# Side-chain changes in a minibinder against an Oceanobacillus SunI-like protein

The target was the sublancin immunity protein SunI-like PH domain-containing protein from Oceanobacillus.

Target sequence: MFDVKVIKEEDKIVIKWQLQKIKIPISEIMDVTNDESYAGEDKTANRIGYPYGTTDRIHIKTIKSNYIIYTSIGSVKEKILAFIENQH

Starting minibinder sequence: QELDVEEYSLRELVESAMLYDALEEAIGYPAKNIREVLNAASQAIAERVGLSKSNGPRILRFLRRNYRTMTVDEAVAEIRKMA

Folding the sequences together gives this model.
Amino acid sequence: MFDVKVIKEEDKIVIKWQLQKIKIPISEIMDVTNDESYAGEDKTANRIGYPYGTTDRIHIKTIKSNYIIYTSIGSVKEKILAFIENQH
Amino acid sequence: QELDVEEYSLRELVESAMLYDALEEAIGYPAKNIREVLNAASQAIAERVGLSKSNGPRILRFLRRNYRTMTVDEAVAEIRKMA
């Protein structure tokens, strides 16, 4: 099973998985956490990634929508945080 | 959120559709926005094997009936026979 791919395009974070492509403007991101318990309780969040056996549940809160990223790539949270901090 | 079907091979489209069948059946994985993605994917699958887009529902039904018992490659081969 392919894991998610996370890249930066201009001022957006792009998350791709299994025909889904989510673009999140960095300026709209309010919080990024890796919290299995909370992620499972946010039923309104847009989900991306394979939910079984993955090690990370990354919750992204934005001014418009929330997202949950399921991934076993351990660096995805740090990668997203780096994209936010080093915005061009 | 936008699906760009041109980024994906026929095999990748079929693989993802079968995966979403399995996830929907097992845990009710996100239904509404994925259904729009699957509808677009099924139309693309149809066109790539020489069928009209109206065959999208036929392809989705086939995959729904067979995702447990077929490999992705077997499913692709059967879909090509529909043309």

All structures and effects on binding described here were computed, not measured.

## 1. Tyr29Leu

Tyr29Leu, in the loop between the binder's first two helices, left predicted binding essentially unchanged. The tyrosine had rested against the target's Trp17 and Pro51 and hydrogen-bonded to the backbone of Gly49. Leucine lay against target Lys43 instead, and the binder shifted, losing the salt bridge from its Glu7 to target Lys21. New contacts elsewhere may have offset the losses. The starting design remained the parent sequence.

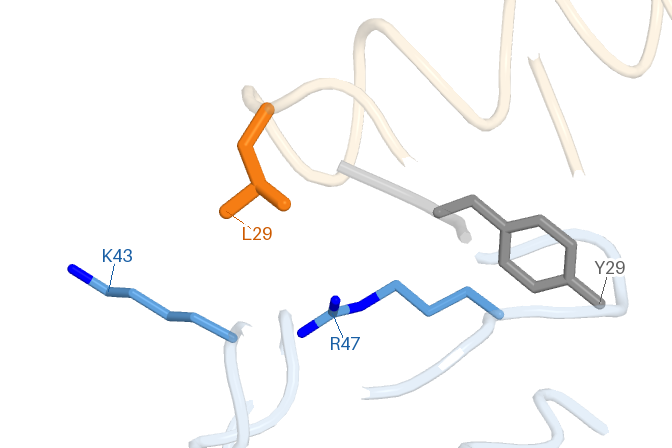
Tyr29Leu near target Lys43 and Arg47, with the old binder overlaid on the new pose, the old side chain gray, the new one orange and target residues blue. These views use one predicted model apiece and draw its polar contacts as dashes; the discussion ignores those that don't recur across predictions.

## 2. Tyr20Gln

Predicted affinity fell sharply with Tyr20Gln in helix 1, and the mutation was dropped. The binder's tyrosine had lain against target Trp17 and Gln18, with hydrogen bonds to the Gln18 backbone and to target Gln20. The new design had no reliable bound structure to inspect. Glutamine can form hydrogen bonds too, but it probably lacked the necessary reach and broad aromatic surface.

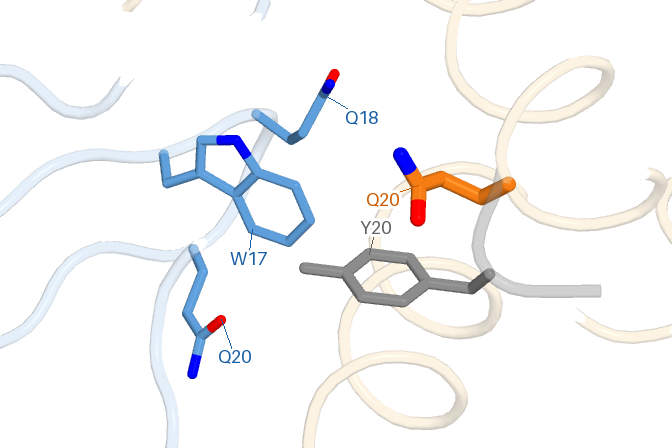
Tyr20Gln beside target Trp17, Gln18 and Gln20.

## 3. Ile34Gly

The design carrying Ile34Gly in helix 2 was predicted to bind more weakly. Isoleucine had touched target Gln20, whereas the glycine variant could not be placed on the target with confidence. Glycine removes the side chain and tends to destabilize helices, so either lost packing or a looser helix could have been responsible. Ile34 stayed.

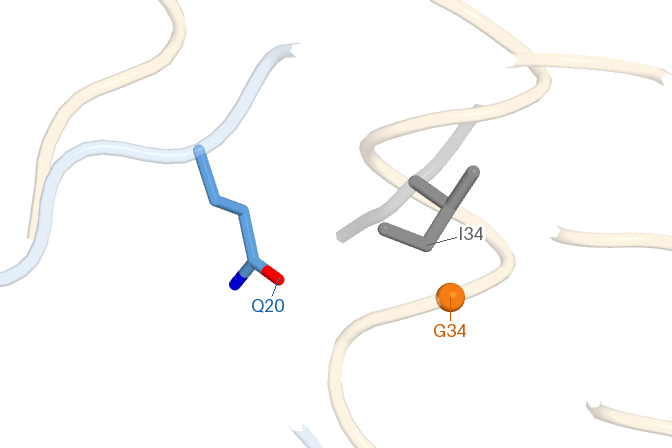
Ile34Gly next to target Gln20.

## 4. Asn33Lys

Asn33Lys, also in helix 2, made no appreciable difference to predicted affinity. Asparagine had only grazed target Gln20, and the longer lysine settled against it. The binder's Asp4 gained a salt bridge to target Lys21, but its Ile27 lost contact with target Pro51 and Tyr52. Gains and losses appeared to cancel, and the parent sequence was kept.

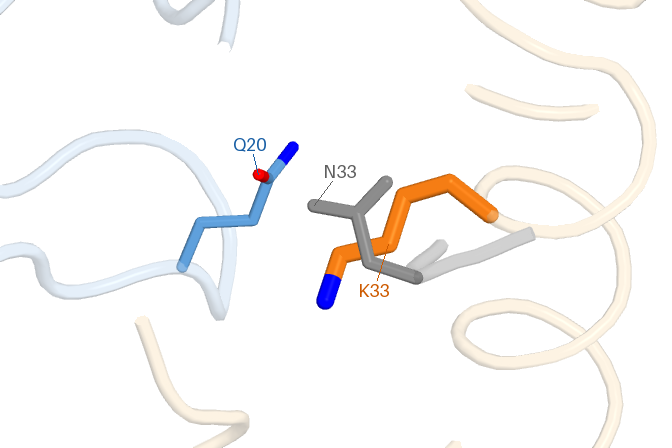
Asn33Lys alongside target Gln20.

## 5. Ser16Thr

Ser16Thr in helix 1 was computed to be unfavorable and was not carried forward. Serine had hydrogen-bonded to target Gln18 and fitted against both Gln18 and Leu19. No dependable pose emerged with threonine, so the cause was uncertain. Threonine keeps the hydroxyl but branches at the beta carbon, right beside the backbone, which may have crowded the site or suited the helix poorly.

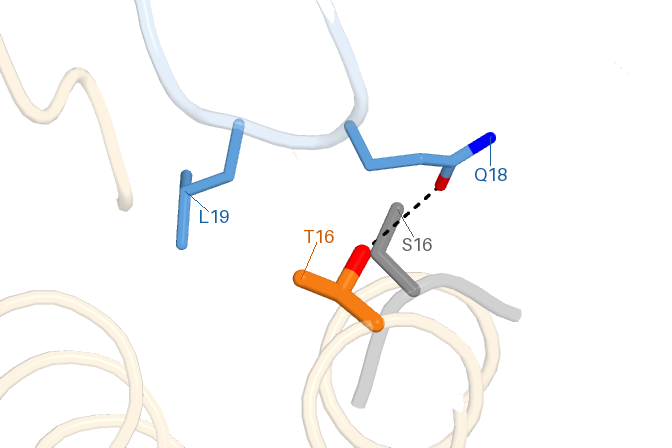
Ser16Thr with target Gln18 and Leu19.

## 6. Ile27Leu

With Ile27Leu in helix 1, predicted binding stayed about the same. Isoleucine had leaned on target Pro51 and Tyr52, while leucine found no consistent partner. Elsewhere, binder Asp4 gained a backbone hydrogen bond to target Leu19, and binder Glu7 lost its salt bridge. The isoleucine's contacts seemed replaceable, but the mutation offered no advantage and was left out.

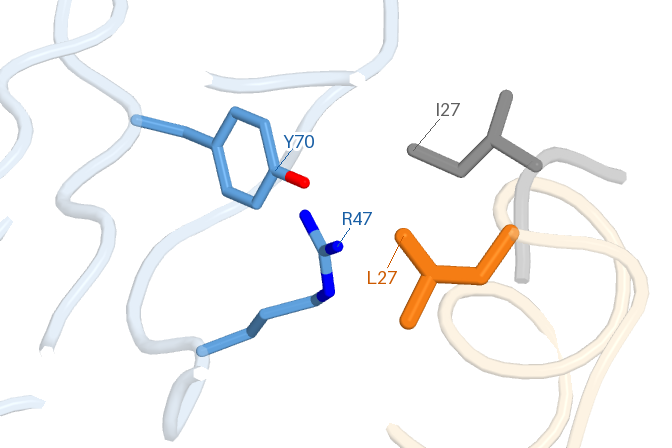
Ile27Leu near target Arg47 and Tyr70, with the old binder superimposed on the new pose.

## 7. Glu2Tyr

Glu2Tyr, in the binder's N-terminal loop, was computed to be roughly neutral. Glutamate had made only glancing contact with target Lys21, and tyrosine formed a backbone-to-backbone hydrogen bond with it, an interaction that needs no aromatic ring. The pose also moved: binder Leu23 traded target Tyr50 for Arg47 and Tyr70, and binder Glu7 lost its salt bridge to Lys21. The parent sequence kept Glu2.

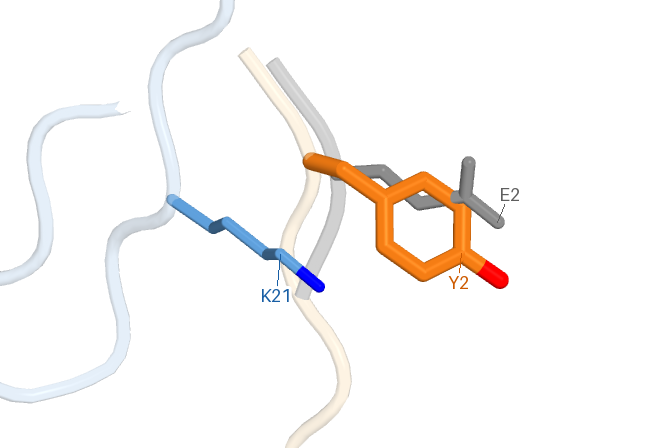
Glu2Tyr beside target Lys21.

## 8. Tyr29Phe

Predicted affinity rose with Tyr29Phe in the loop after helix 1. Without its hydroxyl, the ring gave up the hydrogen bond to target Gly49 and left Trp17 and Pro51 to lie against Lys43 and Arg47. Binder Tyr20 gained a hydrogen bond to the target's Trp17 backbone, while binder Ala22 and Ala26 met target Tyr50 and Pro51, respectively.

Lysine and arginine suit an aromatic neighbor, offering both long hydrocarbon stems and positive charges that can attract a ring's face. Since leucine had reached Lys43 without a net benefit, a ring free of the hydroxyl seemed the better fit. This design became the parent sequence.

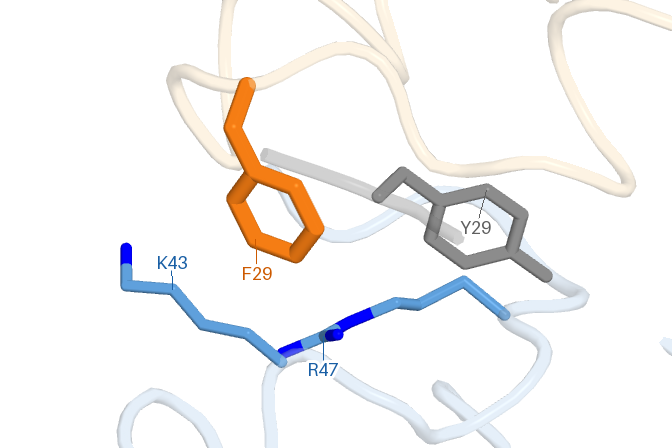
Tyr29Phe with target Lys43 and Arg47, the old binder overlaid on the new pose.

## 9. Asp4Leu

Asp4Leu in the N-terminal loop improved predicted binding. Aspartate had scarcely reached target Leu19. Leucine nestled against target Lys16, Leu19 and Lys21, and its backbone hydrogen-bonded to that of Leu19. Binder Glu2 also gained contact with target Lys21, and binder Tyr8 bonded to the target's Gln18 backbone. Packing against a leucine and the nonpolar parts of the lysines plausibly helped hold the loop along the target. The mutation joined Phe29 in the parent sequence.

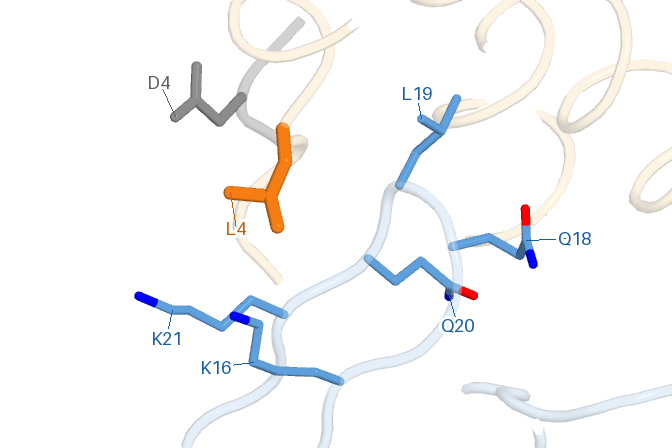
Asp4Leu among target Lys16, Leu19, Lys21 and their neighbors.

## 10. Leu4Ile

The design with Leu4Ile, at the same loop position, was predicted to bind far more weakly. Isoleucine preserved the backbone hydrogen bond and packing with target Leu19 but no longer touched Lys16 or Lys21. The hydrogen bond from binder Tyr8 disappeared as well. Leucine and isoleucine are isomers, so shape was the likely cause: branching closer to the backbone may have kept the side chain from spanning the site. Leu4 was retained.

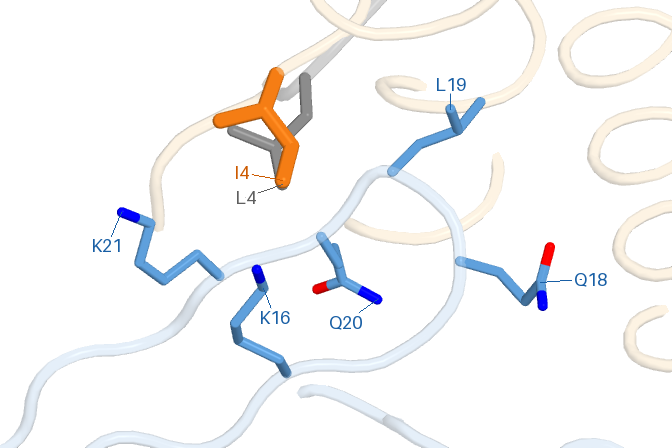
Leu4Ile with target Lys16 and Gln18 through Lys21.

## 11. Ser16Leu

Predicted affinity increased when Ser16Leu was introduced into helix 1. Serine's hydrogen bond to target Gln18 gave way to leucine packing against both Gln18 and Leu19, although binder Leu13 lost its own contact with target Leu19. The larger nonpolar surface apparently outweighed the lost bond. Unlike the threonine tried in an earlier parent sequence, leucine is unbranched at the beta carbon and favors helices, which could explain their opposite effects. Leu16 was carried forward with Leu4 and Phe29.

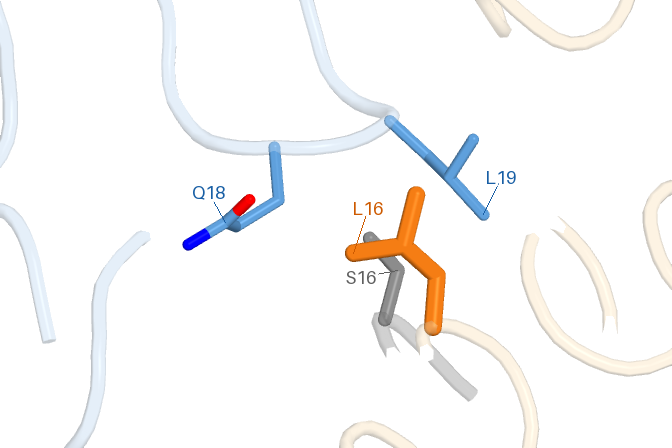
Ser16Leu next to target Gln18 and Leu19.

## 12. Tyr20Phe

Tyr20Phe in helix 1 was computed to be strongly unfavorable. In the parent sequence, this tyrosine hydrogen-bonded to the backbones of target Trp17 and Leu19 and to target Gln20. Phenylalanine still fitted against Trp17, Gln18 and Gln20, but it made none of those bonds and lost touch with target Leu19. With most of the ring's packing preserved, the result pointed to the hydroxyl as a key part of the interface. Tyr20 stayed.

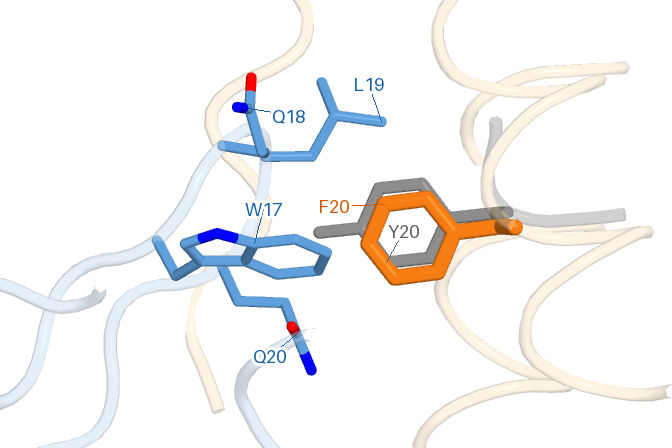
Tyr20Phe beside target Trp17, Gln18, Leu19 and Gln20.

## 13. Ala26Met

Predicted binding was effectively unchanged by Ala26Met, late in helix 1. Alanine had touched only target Pro51, while the long, flexible methionine extended across Tyr50, Pro51 and Tyr52. The contacts did not explain why the extra packing brought no benefit, and the mutation was not adopted.

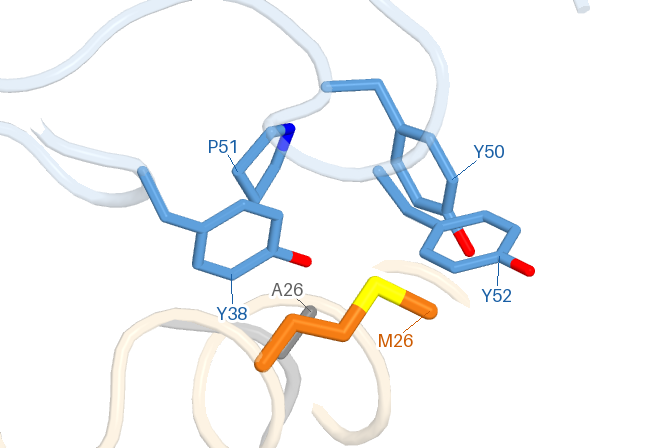
Ala26Met near target Tyr38, Tyr50, Pro51 and Tyr52.

## 14. Tyr20His

Tyr20His in helix 1 greatly reduced predicted binding, and the parent sequence stood. No trustworthy pose was obtained for this design. Histidine is aromatic and can form hydrogen bonds, but its ring nitrogens sit closer to the backbone than a tyrosine hydroxyl does. It probably could not reproduce the bonds to target Trp17, Leu19 and Gln20.

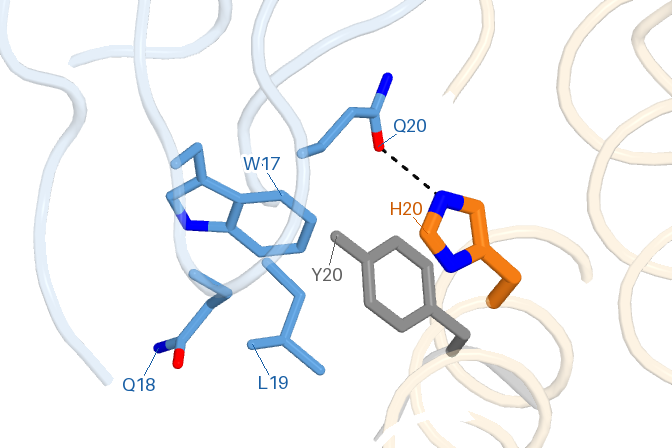
Tyr20His with target residues Trp17 through Gln20.

## 15. Leu4Glu

With Leu4Glu in the N-terminal loop, predicted affinity held about level. Glutamate kept the backbone hydrogen bond to target Leu19 and replaced leucine's packing with a salt bridge to Lys21. Binder Glu2 also paired with target Lys23. Charge attraction thus seemed able to stand in for nonpolar contact. Both leucine and glutamate engaged Lys21, which isoleucine and the aspartate replaced in design 9 had not. Leu4 remained in the parent sequence.

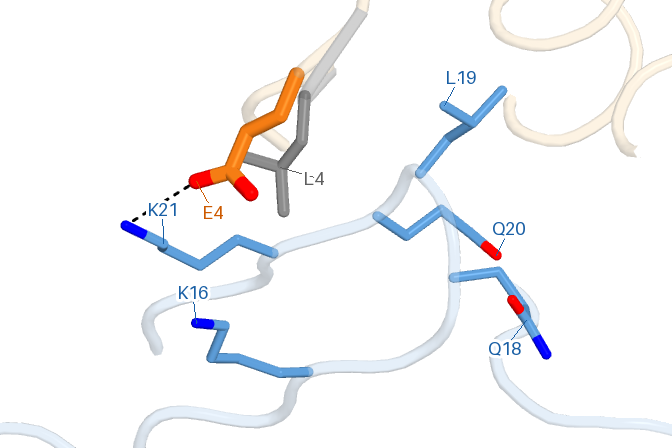
Leu4Glu among target Lys16, Gln18, Leu19, Gln20 and Lys21.

## 16. Leu3Glu

Predicted affinity decreased steeply with Leu3Glu in the same loop. Leucine had only brushed target Leu19, and glutamate made no lasting contact, so direct interactions explained little. The neighbors changed, however: binder Gln1 lost its hold on target Gln20 and Ile22, and binder Glu2 lost its backbone hydrogen bond to target Lys21. Leu3 may have helped position the N-terminus, and it was kept.

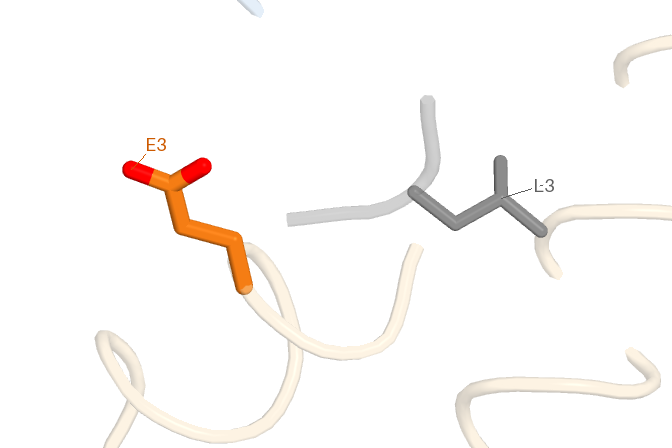
Leu3Glu with the old binder overlaid on the new pose and no target residue near enough to show.

## What the predictions favor against this target

The best design overall was design 11, which combined Asp4Leu, Ser16Leu and Tyr29Phe. It had a confidently modelled interface and was predicted to bind far more tightly than the starting design.

Final sequence: QELLVEEYSLRELVELAMLYDALEEAIGFPAKNIREVLNAASQAIAERVGLSKSNGPRILRFLRRNYRTMTVDEAVAEIRKMA

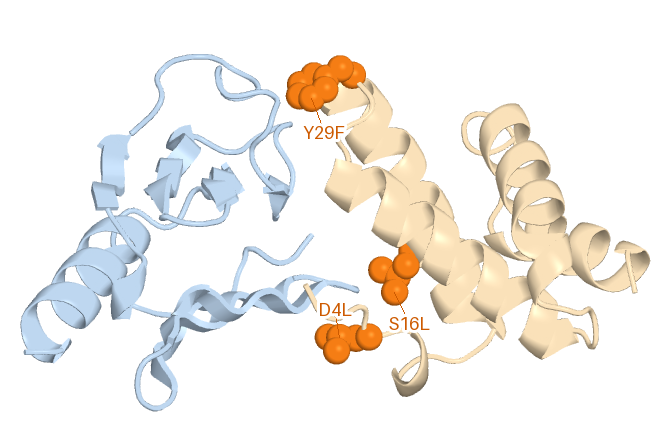
The final complex, with the target pale blue, the binder pale orange and the side chains of Leu4, Leu16 and Phe29 as orange spheres.

The predictions favored a binder that gripped the target from Lys16 to Ile22, especially the loop at Gln18 and Leu19. Binder Tyr20 was central and appeared to need both its ring and its hydroxyl. Around it, the preferred residues were leucine at position 16, against target Gln18 and Leu19, and leucine or glutamate at position 4, pairing with the target backbone while reaching Lys21. On a second patch, target Lys43 and Arg47 were best matched by phenylalanine at binder position 29.

The predictions argued against replacing Tyr20 with glutamine, phenylalanine or histidine, and against beta-branched isoleucine at position 4 or threonine at 16. They also disfavored glycine at 34 and glutamate at 3, even though Leu3 hardly met the target. Larger side chains at positions 2, 26 and 33 added local contacts without raising predicted affinity, suggesting that shape and hydrogen-bond placement mattered more than bulk.